# Shaping a minibinder against a Pseudomonas KfrB domain

The starting design is a helical minibinder of 87 residues, and it has no reliably predicted position on its target, a KfrB domain-containing protein from Pseudomonas. Every structure and effect described here comes from computation, and none from measurement.

Target sequence: MKGYLPSVLMKPERSLKICVLNGSRQIEMVIDGQWVCLEVKPEAGLPRGIYQLADAKDPTQTRESAAYSSAIVHVNDRHVWQFSDDGIVKHARSLFKGEPKVGQPYDVSYEGGRGIAVDVPQQERAKHRVHTPESGLSLGR

Starting binder: MKITKEDKEEIKLLVKLYKEDKEEFKKYFKSQKDPKYEEFEKYYDKYEKNPDFGSYSEDELENMLIIFRHFMDKFLNYKAKKELKNQ

This is the structural model for those sequences.
Amino acid sequence: MKGYLPSVLMKPERSLKICVLNGSRQIEMVIDGQWVCLEVKPEAGLPRGIYQLADAKDPTQTRESAAYSSAIVHVNDRHVWQFSDDGIVKHARSLFKGEPKVGQPYDVSYEGGRGIAVDVPQQERAKHRVHTPESGLSLGR
Amino acid sequence: MKITKEDKEEIKLLVKLYKEDKEEFKKYFKSQKDPKYEEFEKYYDKYEKNPDFGSYSEDELENMLIIFRHFMDKFLNYKAKKELKNQ
């Protein structure tokens, strides 16, 4: 294919991406300019797709207040990645008191770029709420 | 997931790109020992025997698109890096 620009998805050395397909997820890293599969894990209920963690936003860099409520994409000893409405966000691992689980939703908040400690998953917090009459009419997607 | 018309055109393009560099593609991924490369070849062989999109479920098309993207993206990034080294 002449003129095709094939480097659109290459990222800096040691960048991460997750490929979720066929019931598993591949964790890949850029090593010597190539995507190398480091490990394969169960999909953990994540949607099928290719998730570029190198593109994750860091909420601490904007000094803005922000709130996130989606599922966790990946966890390592330094960071927790989470889906958001406009991509993937990266949190410091130290923000989480427990062991965050891939595939589970968490409520994560920032006030002026400073993250608020996260204790429990969203579902555990929701168990303690009185059922509100407002229906969030989700169309199921 | 709903597979769009654009997604189907992408599947066709990914197959075309694979066929244009098939020997180098296979050599690269065998050397990488990628654990899902056999799945790529299975989906490719299935599509080549029957390139009629109407014969596949939405789940099959989504799997096909994701696995074709996964491997082609890796190959094209490798090729781009190789070309930069050769300049």
């Amino acid at each position: 294919m002449k003129g095709y620009l094939p480097s659109v998805l290459m990222k800096p050395e040691r960048s991460l991406k997750i490929c979720v397909l066929n019931g598993s997820r591949q964790i890949e890293m850029v090593i010597d300019g190539q995507w190398v599969c480091l490990e394969v894990k169960p999909e953990a209920g994540l949607p099928r797709g290719i998730y570029q963690l190198a593109d994750a936003k860091d909420p601490t860099q904007t000094r803005e207040s922000a709130a996130y409520s989606s599922a966790i994409v990946h966890v390592n000893d330094r960071h927790v990645w989470q889906f958001s409405d406009d991509g993937i966000v990266k949190h410091a691992r130290s923000l989480f008191k427990g062991e965050p689980k891939v595939g589970q939703p968490y409520d994560v908040s920032y006030e002026g770029g400073r993250g608020i400690a996260v204790d429990v998953p969203q579902q555990e917090r929701a168990k303690h709420r009185v059922h509100t009459p407002e229906s969030g009419l989700s169309l199921g997607r | 997931m709903k597979i769009t018309k654009e997604d189907k055109e992408e599947i066709k393009l990914l197959v075309k790109l694979y066929k244009e560099d098939k020997e180098e593609f296979k050599k690269y991924f065998k050397s990488q020992k990628d654990p899902k490369y056999e799945e790529f070849e299975k989906y490719y062989d299935k599509y080549e025997k029957n390139p009629d999109f109407g014969s596949y479920s939405e789940d099959e098309l989504e799997n096909m698109l994701i696995i074709f993207r996964h491997f082609m993206d890796k190959f094209l990034n490798y090729k781009a890096k190789k070309e930069l080294k050769n300049q």

Each mutant carries one substitution in the reference, meaning the best design so far, and is compared with that reference.

## Binder helices 1 and 3 and the loop at position 34

D73E lengthens an acidic side chain in binder helix 3 by one carbon. Like every residue of the starting design, D73 has no contacts that can be assigned. The predicted interface is worse than that of the reference. The mutant also lacks a settled pose, so contacts cannot explain the difference.

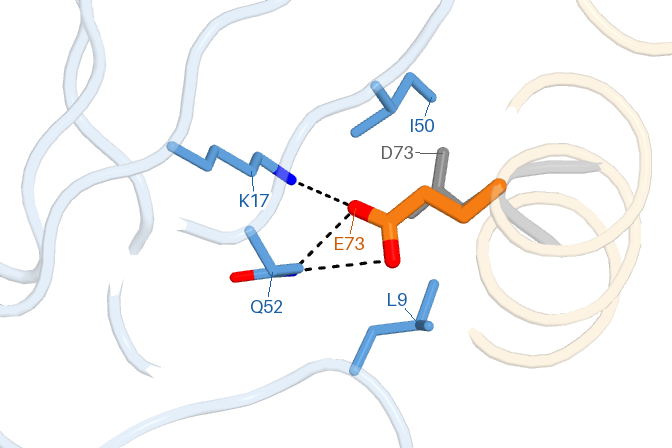
D73E near target L9, K17, I50 and Q52, with the old binder laid onto the new pose and the old side chain in gray, the new in orange and target residues in blue. Only one of the repeated predictions is pictured each time, with dashes for its possible hydrogen bonds; the text follows the consensus of the predictions, so the two can differ.

D34T replaces a loop aspartate of the binder with a neutral, branched threonine. Predicted affinity for the target falls. The placement stays uncertain, and the cause could lie in either the lost charge or the shape of the loop.

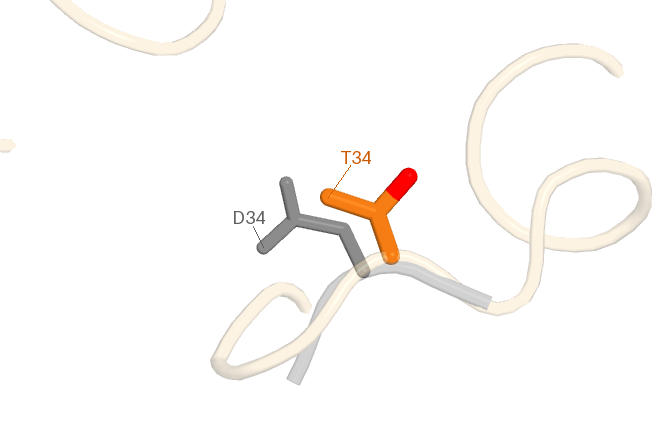
D34T, with the old binder laid onto the new pose and no target residue close enough to be drawn.

R69Y exchanges a flexible, positive side chain in helix 3 for an aromatic ring. The computed outcome is a loss of binding, with no dependable pose from which to read a reason.

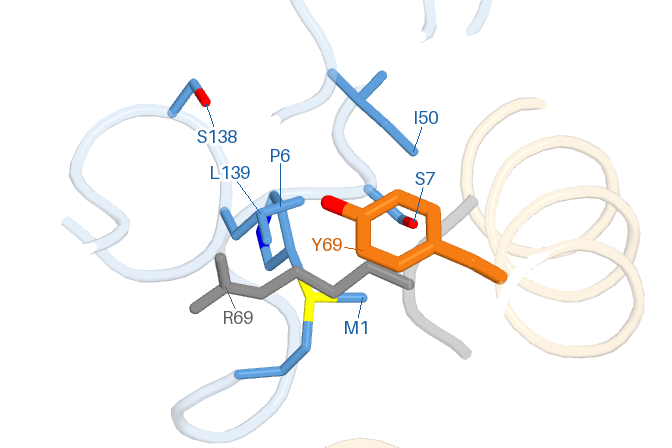
R69Y with target M1, P6, S7, I50, S138 and L139.

E20L puts a hydrophobic leucine in place of a glutamate in helix 1. The binder is predicted to grip the target about as well as before. It still finds no definite site, and the substitution is not kept.

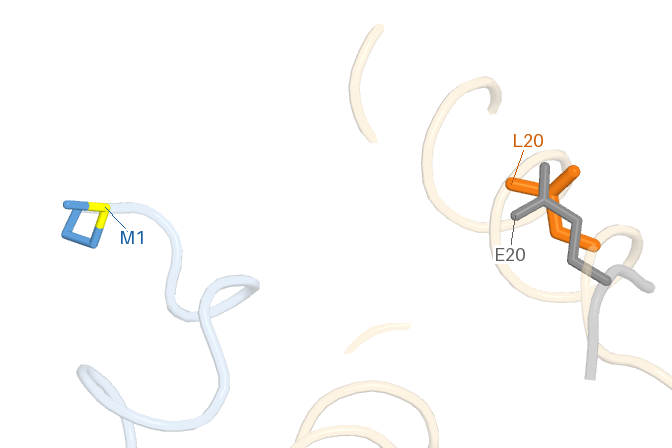
E20L with target M1.

D59W swaps a small acid early in helix 3 for a bulky tryptophan. As far as predicted binding goes, the change is neutral. The added aromatic surface does not settle the pose, and D59 is retained.

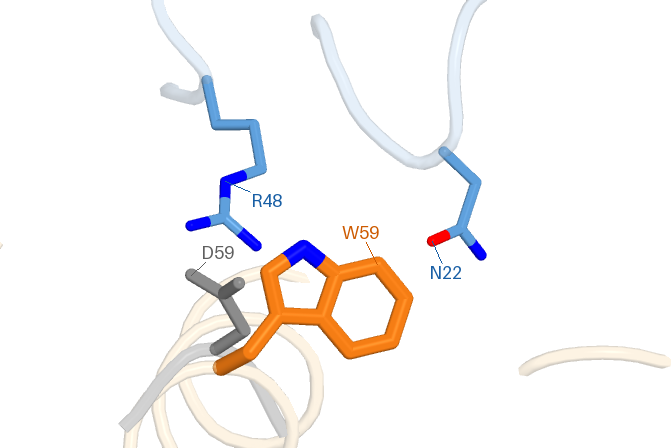
D59W with target N22 and R48.

I67R introduces a long, charged side chain at a hydrophobic position in helix 3. The complex is expected to form less readily. Neither design docks reliably, so no particular contact can be blamed.

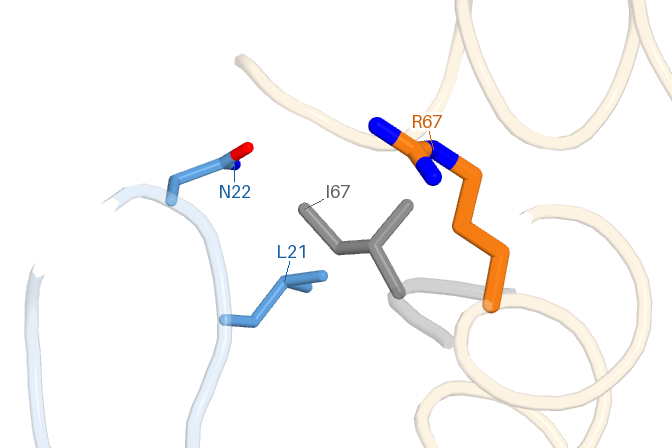
I67R with target L21 and N22.

I66Q makes the neighboring isoleucine a polar glutamine. The modelled interface is worse than that of the reference. Losing a hydrophobic surface may be the cost, although the pose remains too uncertain to show this.

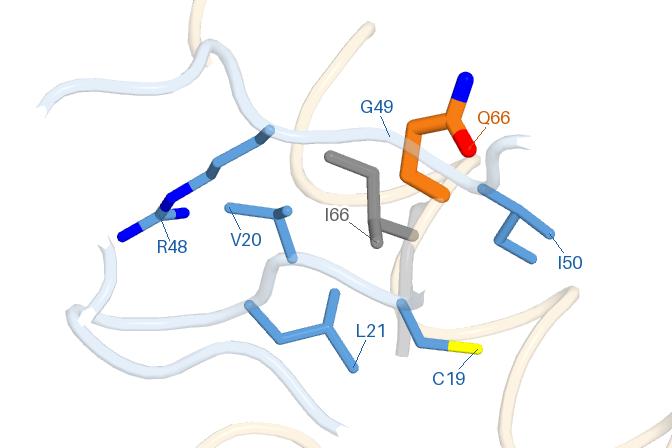
I66Q with target C19, V20, L21, R48, G49 and I50.

I67A trims the binder's I67, which has no assigned partner, to a methyl group. Predicted affinity rises sharply. The binder now takes a defined pose, with A67 just grazing L21 on a target strand. So light a contact is unlikely to supply much binding itself. More plausibly, alanine leaves room for the helix to approach the target, which would also fit the poor result with the larger arginine. I67A becomes the reference.

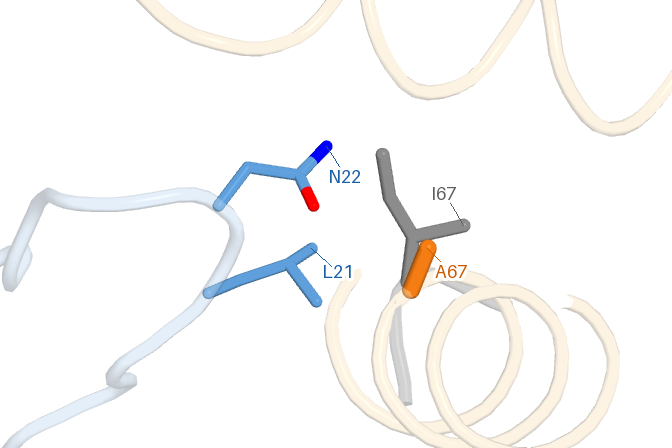
I67A with target L21 and N22.

## Binder helix 2 and the outer half of helix 3

D73E is now made in the I67A background, where binder D73 has no consistent contact with the target. The predicted outcome is a large loss of binding, and the defined pose disappears. The aspartate's contacts do not explain this. Still, glutamate has done worse in both backgrounds despite carrying the same charge, which suggests that side-chain length matters here.

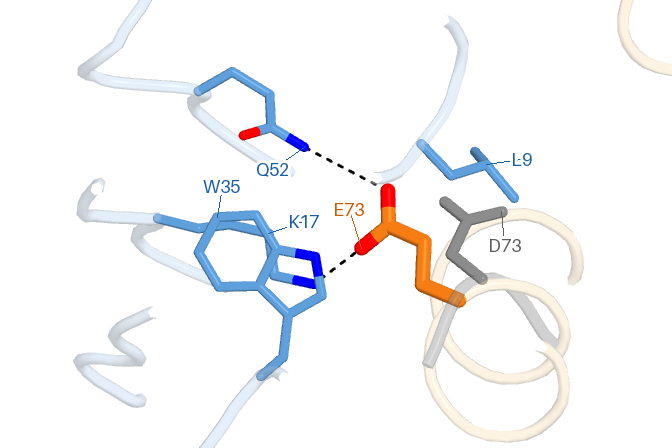
D73E with target L9, K17, W35 and Q52.

E39L changes a glutamate in binder helix 2 that lies against target loop residue N22 and hydrogen-bonds to it. The mutant is predicted to grip the target far worse. It has no reliable pose. Leucine cannot hydrogen-bond through its side chain, so the substitution probably removes a link that helps locate the binder.

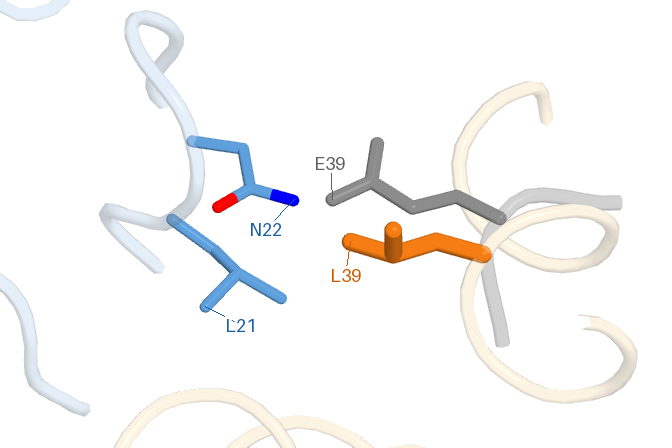
E39L with target L21 and N22, the mutant laid onto the earlier design's pose.

N77A shortens an asparagine in helix 3 that rests against target M10. For predicted binding, the substitution is beneficial. A77 makes only light contact with target M10, G33 and W35. A small nonpolar group may suit these largely nonpolar neighbors better than an amide does, and alanine also favors helix formation. N77A joins I67A in the reference.

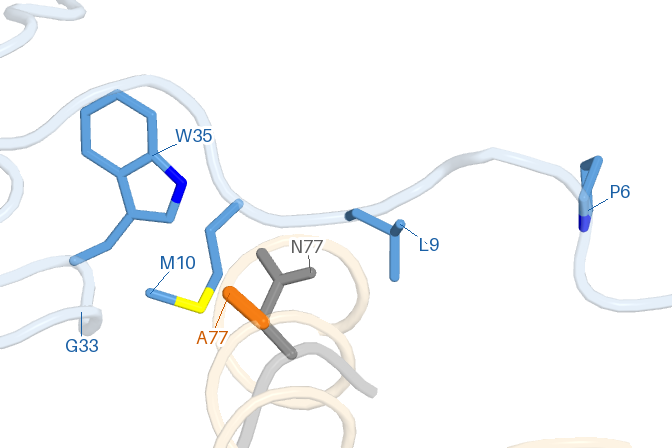
N77A with target P6, L9, M10, G33 and W35.

A77P replaces that alanine, and its light contacts with target M10, G33 and W35, with proline. The complex is expected to form less readily. The binder adopts a different pose, in which P77 lies against target G87 and I88. Proline lacks the backbone NH needed for a regular helix, so it may distort helix 3. The position appears to need helical character as well as small size.

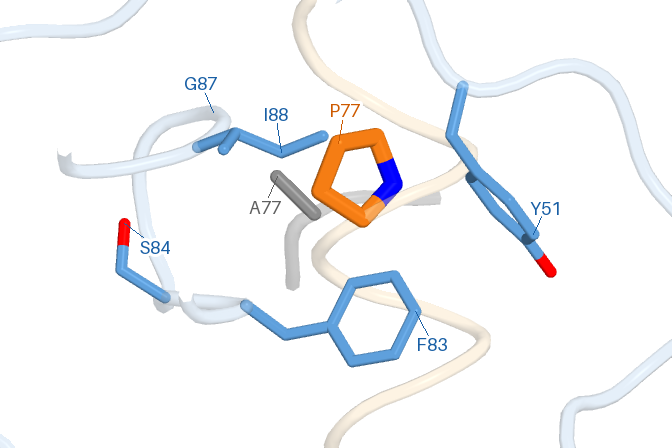
A77P with target Y51, F83, S84, G87 and I88, the old binder laid onto the new pose.

## Binder side chains facing the target's strands and loops

H70N alters a histidine in the middle of helix 3. Binder H70 contacts the target's strand residues C19, E28 and I50, and hydrogen-bonds to target Q26 and E28. The predicted interface is far worse than that of the reference, and no firm pose survives. Asparagine can form hydrogen bonds too, but it is shorter and has no ring. It probably cannot provide both the reach and the packing of histidine.

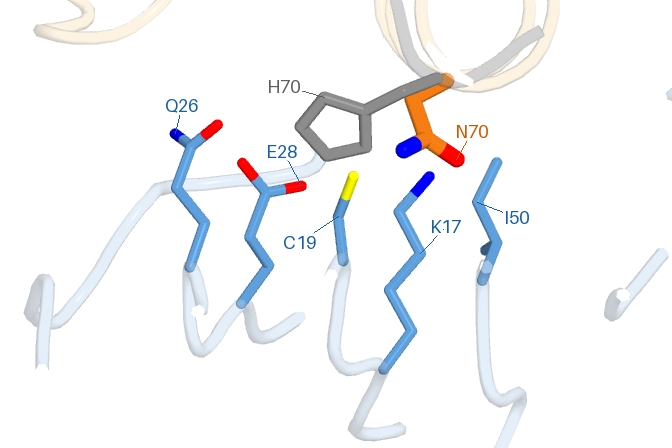
H70N with target K17, C19, Q26, E28 and I50, the mutant laid onto the earlier design's pose.

N63D gives a negative charge to a helix 3 residue that sits against target L21 and hydrogen-bonds to target R48. Predicted affinity rises greatly. D63 keeps the L21 contact and now forms a salt bridge with R48. Binder D59 also comes to rest on R48, and binder M1 and E62 on target L137, although binder H70 loses its hydrogen bond to target E28.

Aspartate has nearly the shape of asparagine, so the likely explanation is that it adds charge attraction without disturbing the fit. N63D is carried forward with the two alanines.

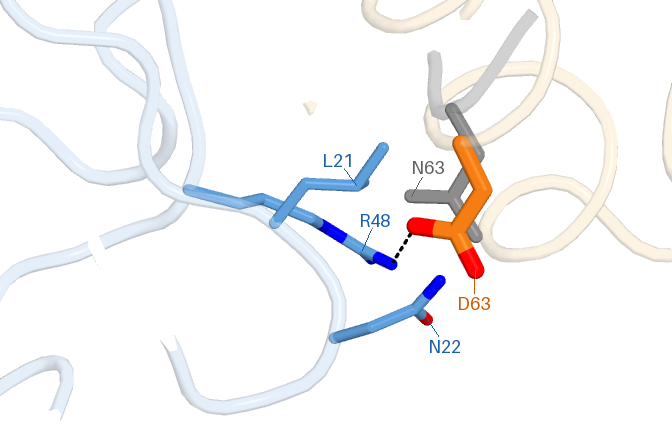
N63D with target L21, N22 and R48.

K36E reverses the charge of a binder loop lysine that hydrogen-bonds to target S24 and lies across target Q26 and V40. The computed outcome is a large loss of binding. E36 retains only the Q26 contact. Binder D34 loses its hydrogen bond to Q26, binder E39 no longer packs against target N22, and binder L76 shifts from target L9 to P6. Binder H70 regains its hydrogen bond to target E28, but this does not compensate.

Lysine offers a long hydrocarbon stem tipped with a hydrogen-bond donor. Glutamate is shorter and cannot donate, which may unseat the loop and shift the rest of the interface.

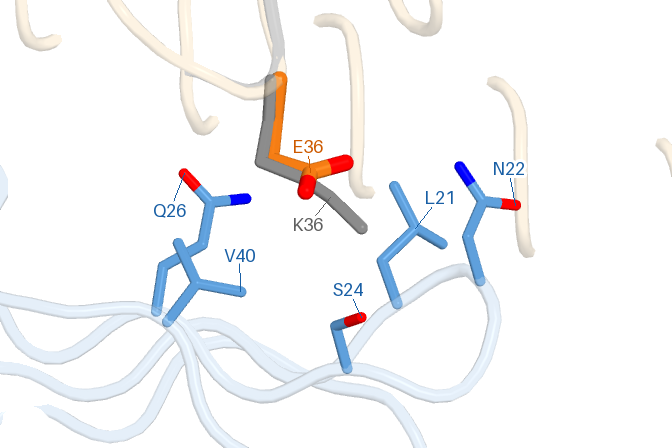
K36E with target L21, N22, S24, Q26 and V40.

E39L is made again, now in the reference with three substitutions, where binder E39 still touches and hydrogen-bonds to target N22. The mutant is predicted to grip the target worse. This time a pose persists, with L39 against target L21 and N22, but the hydrogen bond is gone. Binder Y43 loses its own hydrogen bond to N22, and binder E62 and I66 lose contact with target L137. Both results at position 39 suggest that hydrophobic contact is a poor replacement for a polar partner to N22.

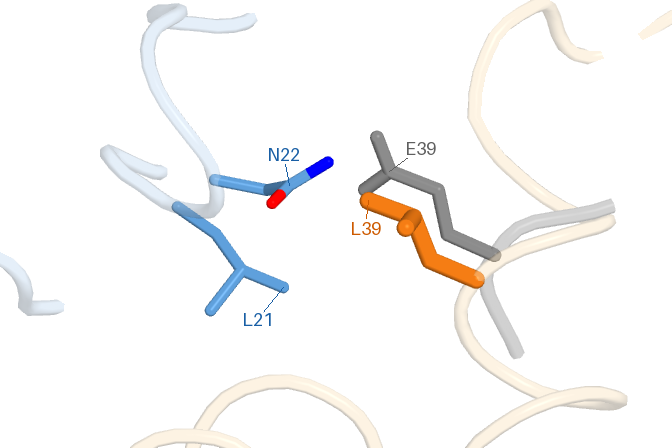
E39L with target L21 and N22.

L65Y enlarges a helix 3 leucine that only brushes target L137. For predicted binding, the substitution is strongly detrimental. The binder moves to another pose, with Y65 against target V8 and L9. The ring may not fit the original arrangement, or it may disturb the binder's own packing; the contacts do not distinguish these possibilities.

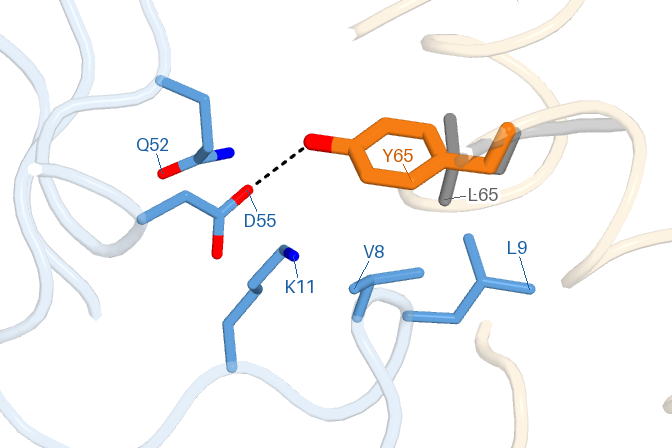
L65Y with target V8, L9, K11, Q52 and D55, the old binder laid onto the new pose.

K81V removes a lysine late in helix 3 that lies against target loop residues D32 and G33 and forms a salt bridge with D32. The complex is expected to form about as readily as before. V81 makes only slight contact with G33. Elsewhere, binder M1 gains contact with target S138 and binder E62 and L65 with target L139, while binder E62 and I66 leave target L137. The salt bridge may contribute little at this edge of the interface, or the new contacts may offset its loss. The reference keeps K81.

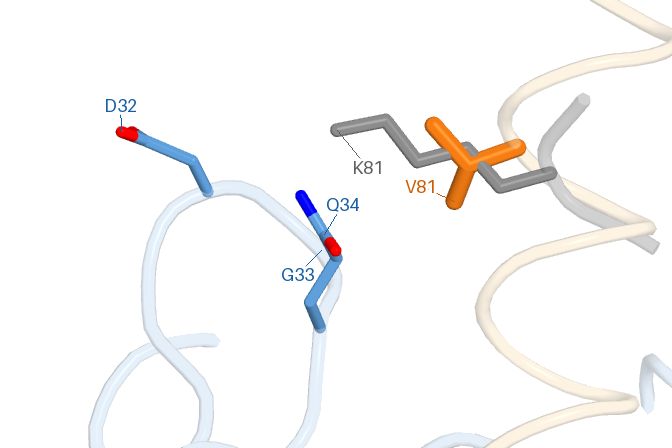
K81V with target D32, G33 and Q34.

D63L replaces the binder aspartate that touches target L21 and pairs with target R48. The predicted interface is far worse than that of the reference, and the binder no longer docks reliably. Leucine might suit L21, but it offers nothing to the charged end of arginine. The order at position 63, aspartate above asparagine and far above leucine, suggests that pairing with R48 is the main requirement.

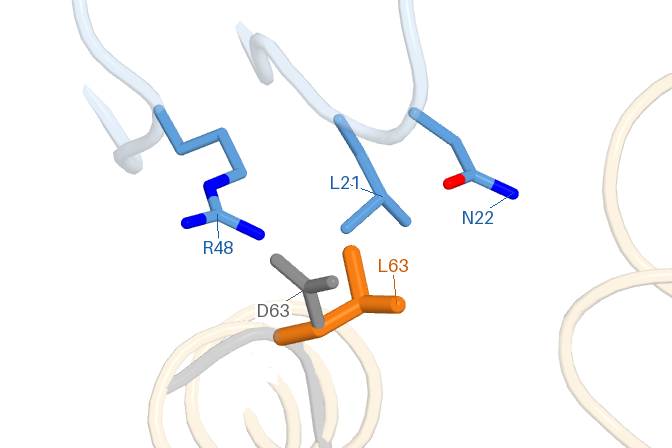
D63L with target L21, N22 and R48.

## The assembled interface

The best design combines N63D, I67A and N77A, all in helix 3. It is predicted to bind far better than the starting design, and its interface is modelled with confidence.

Final binder: MKITKEDKEEIKLLVKLYKEDKEEFKKYFKSQKDPKYEEFEKYYDKYEKNPDFGSYSEDELEDMLIAFRHFMDKFLAYKAKKELKNQ

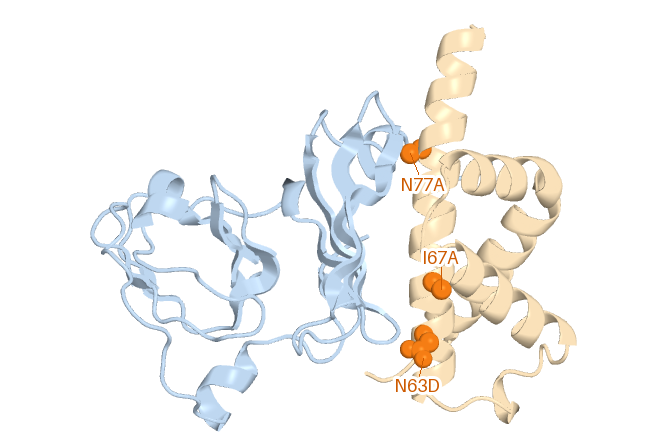
The final complex, with the target in pale blue, the binder in pale orange and the side chains that differ from the start as orange spheres.

Helix 3 carries most of the interface, and the predictions favor acidic side chains where it meets the target's arginines. Binder D59, E62 and D63 all form salt bridges with target R48, with the clearest evidence of benefit at position 63. Binder E10 and D73 pair with target R141, and at 73 the shorter aspartate is preferred to glutamate.

Between these charged sites, binder I66 covers target L21, R48, G49, I50 and L137, a patch that appears to suit a hydrophobic side chain. Histidine is favored over asparagine at 70, against target C19, Q26 and E28. Farther along, binder K74 pairs with target E28 and binder L76 lies on target M1, Y4 and L9, though neither position has been varied. Alanine is the favored residue at both 67 and 77, where the helix seems to need clearance.

Outside helix 3, the predictions favor polar partners for the target's polar surface: binder K36 for target S24 and Q26, and binder E39, accompanied by Y43, for target N22. They weigh against bulky residues at 67, tyrosine at 65, proline at 77, charge reversal at 36, and leucine in place of the acids at 39 and 63. Position 81, by contrast, can give up its charge with little predicted effect.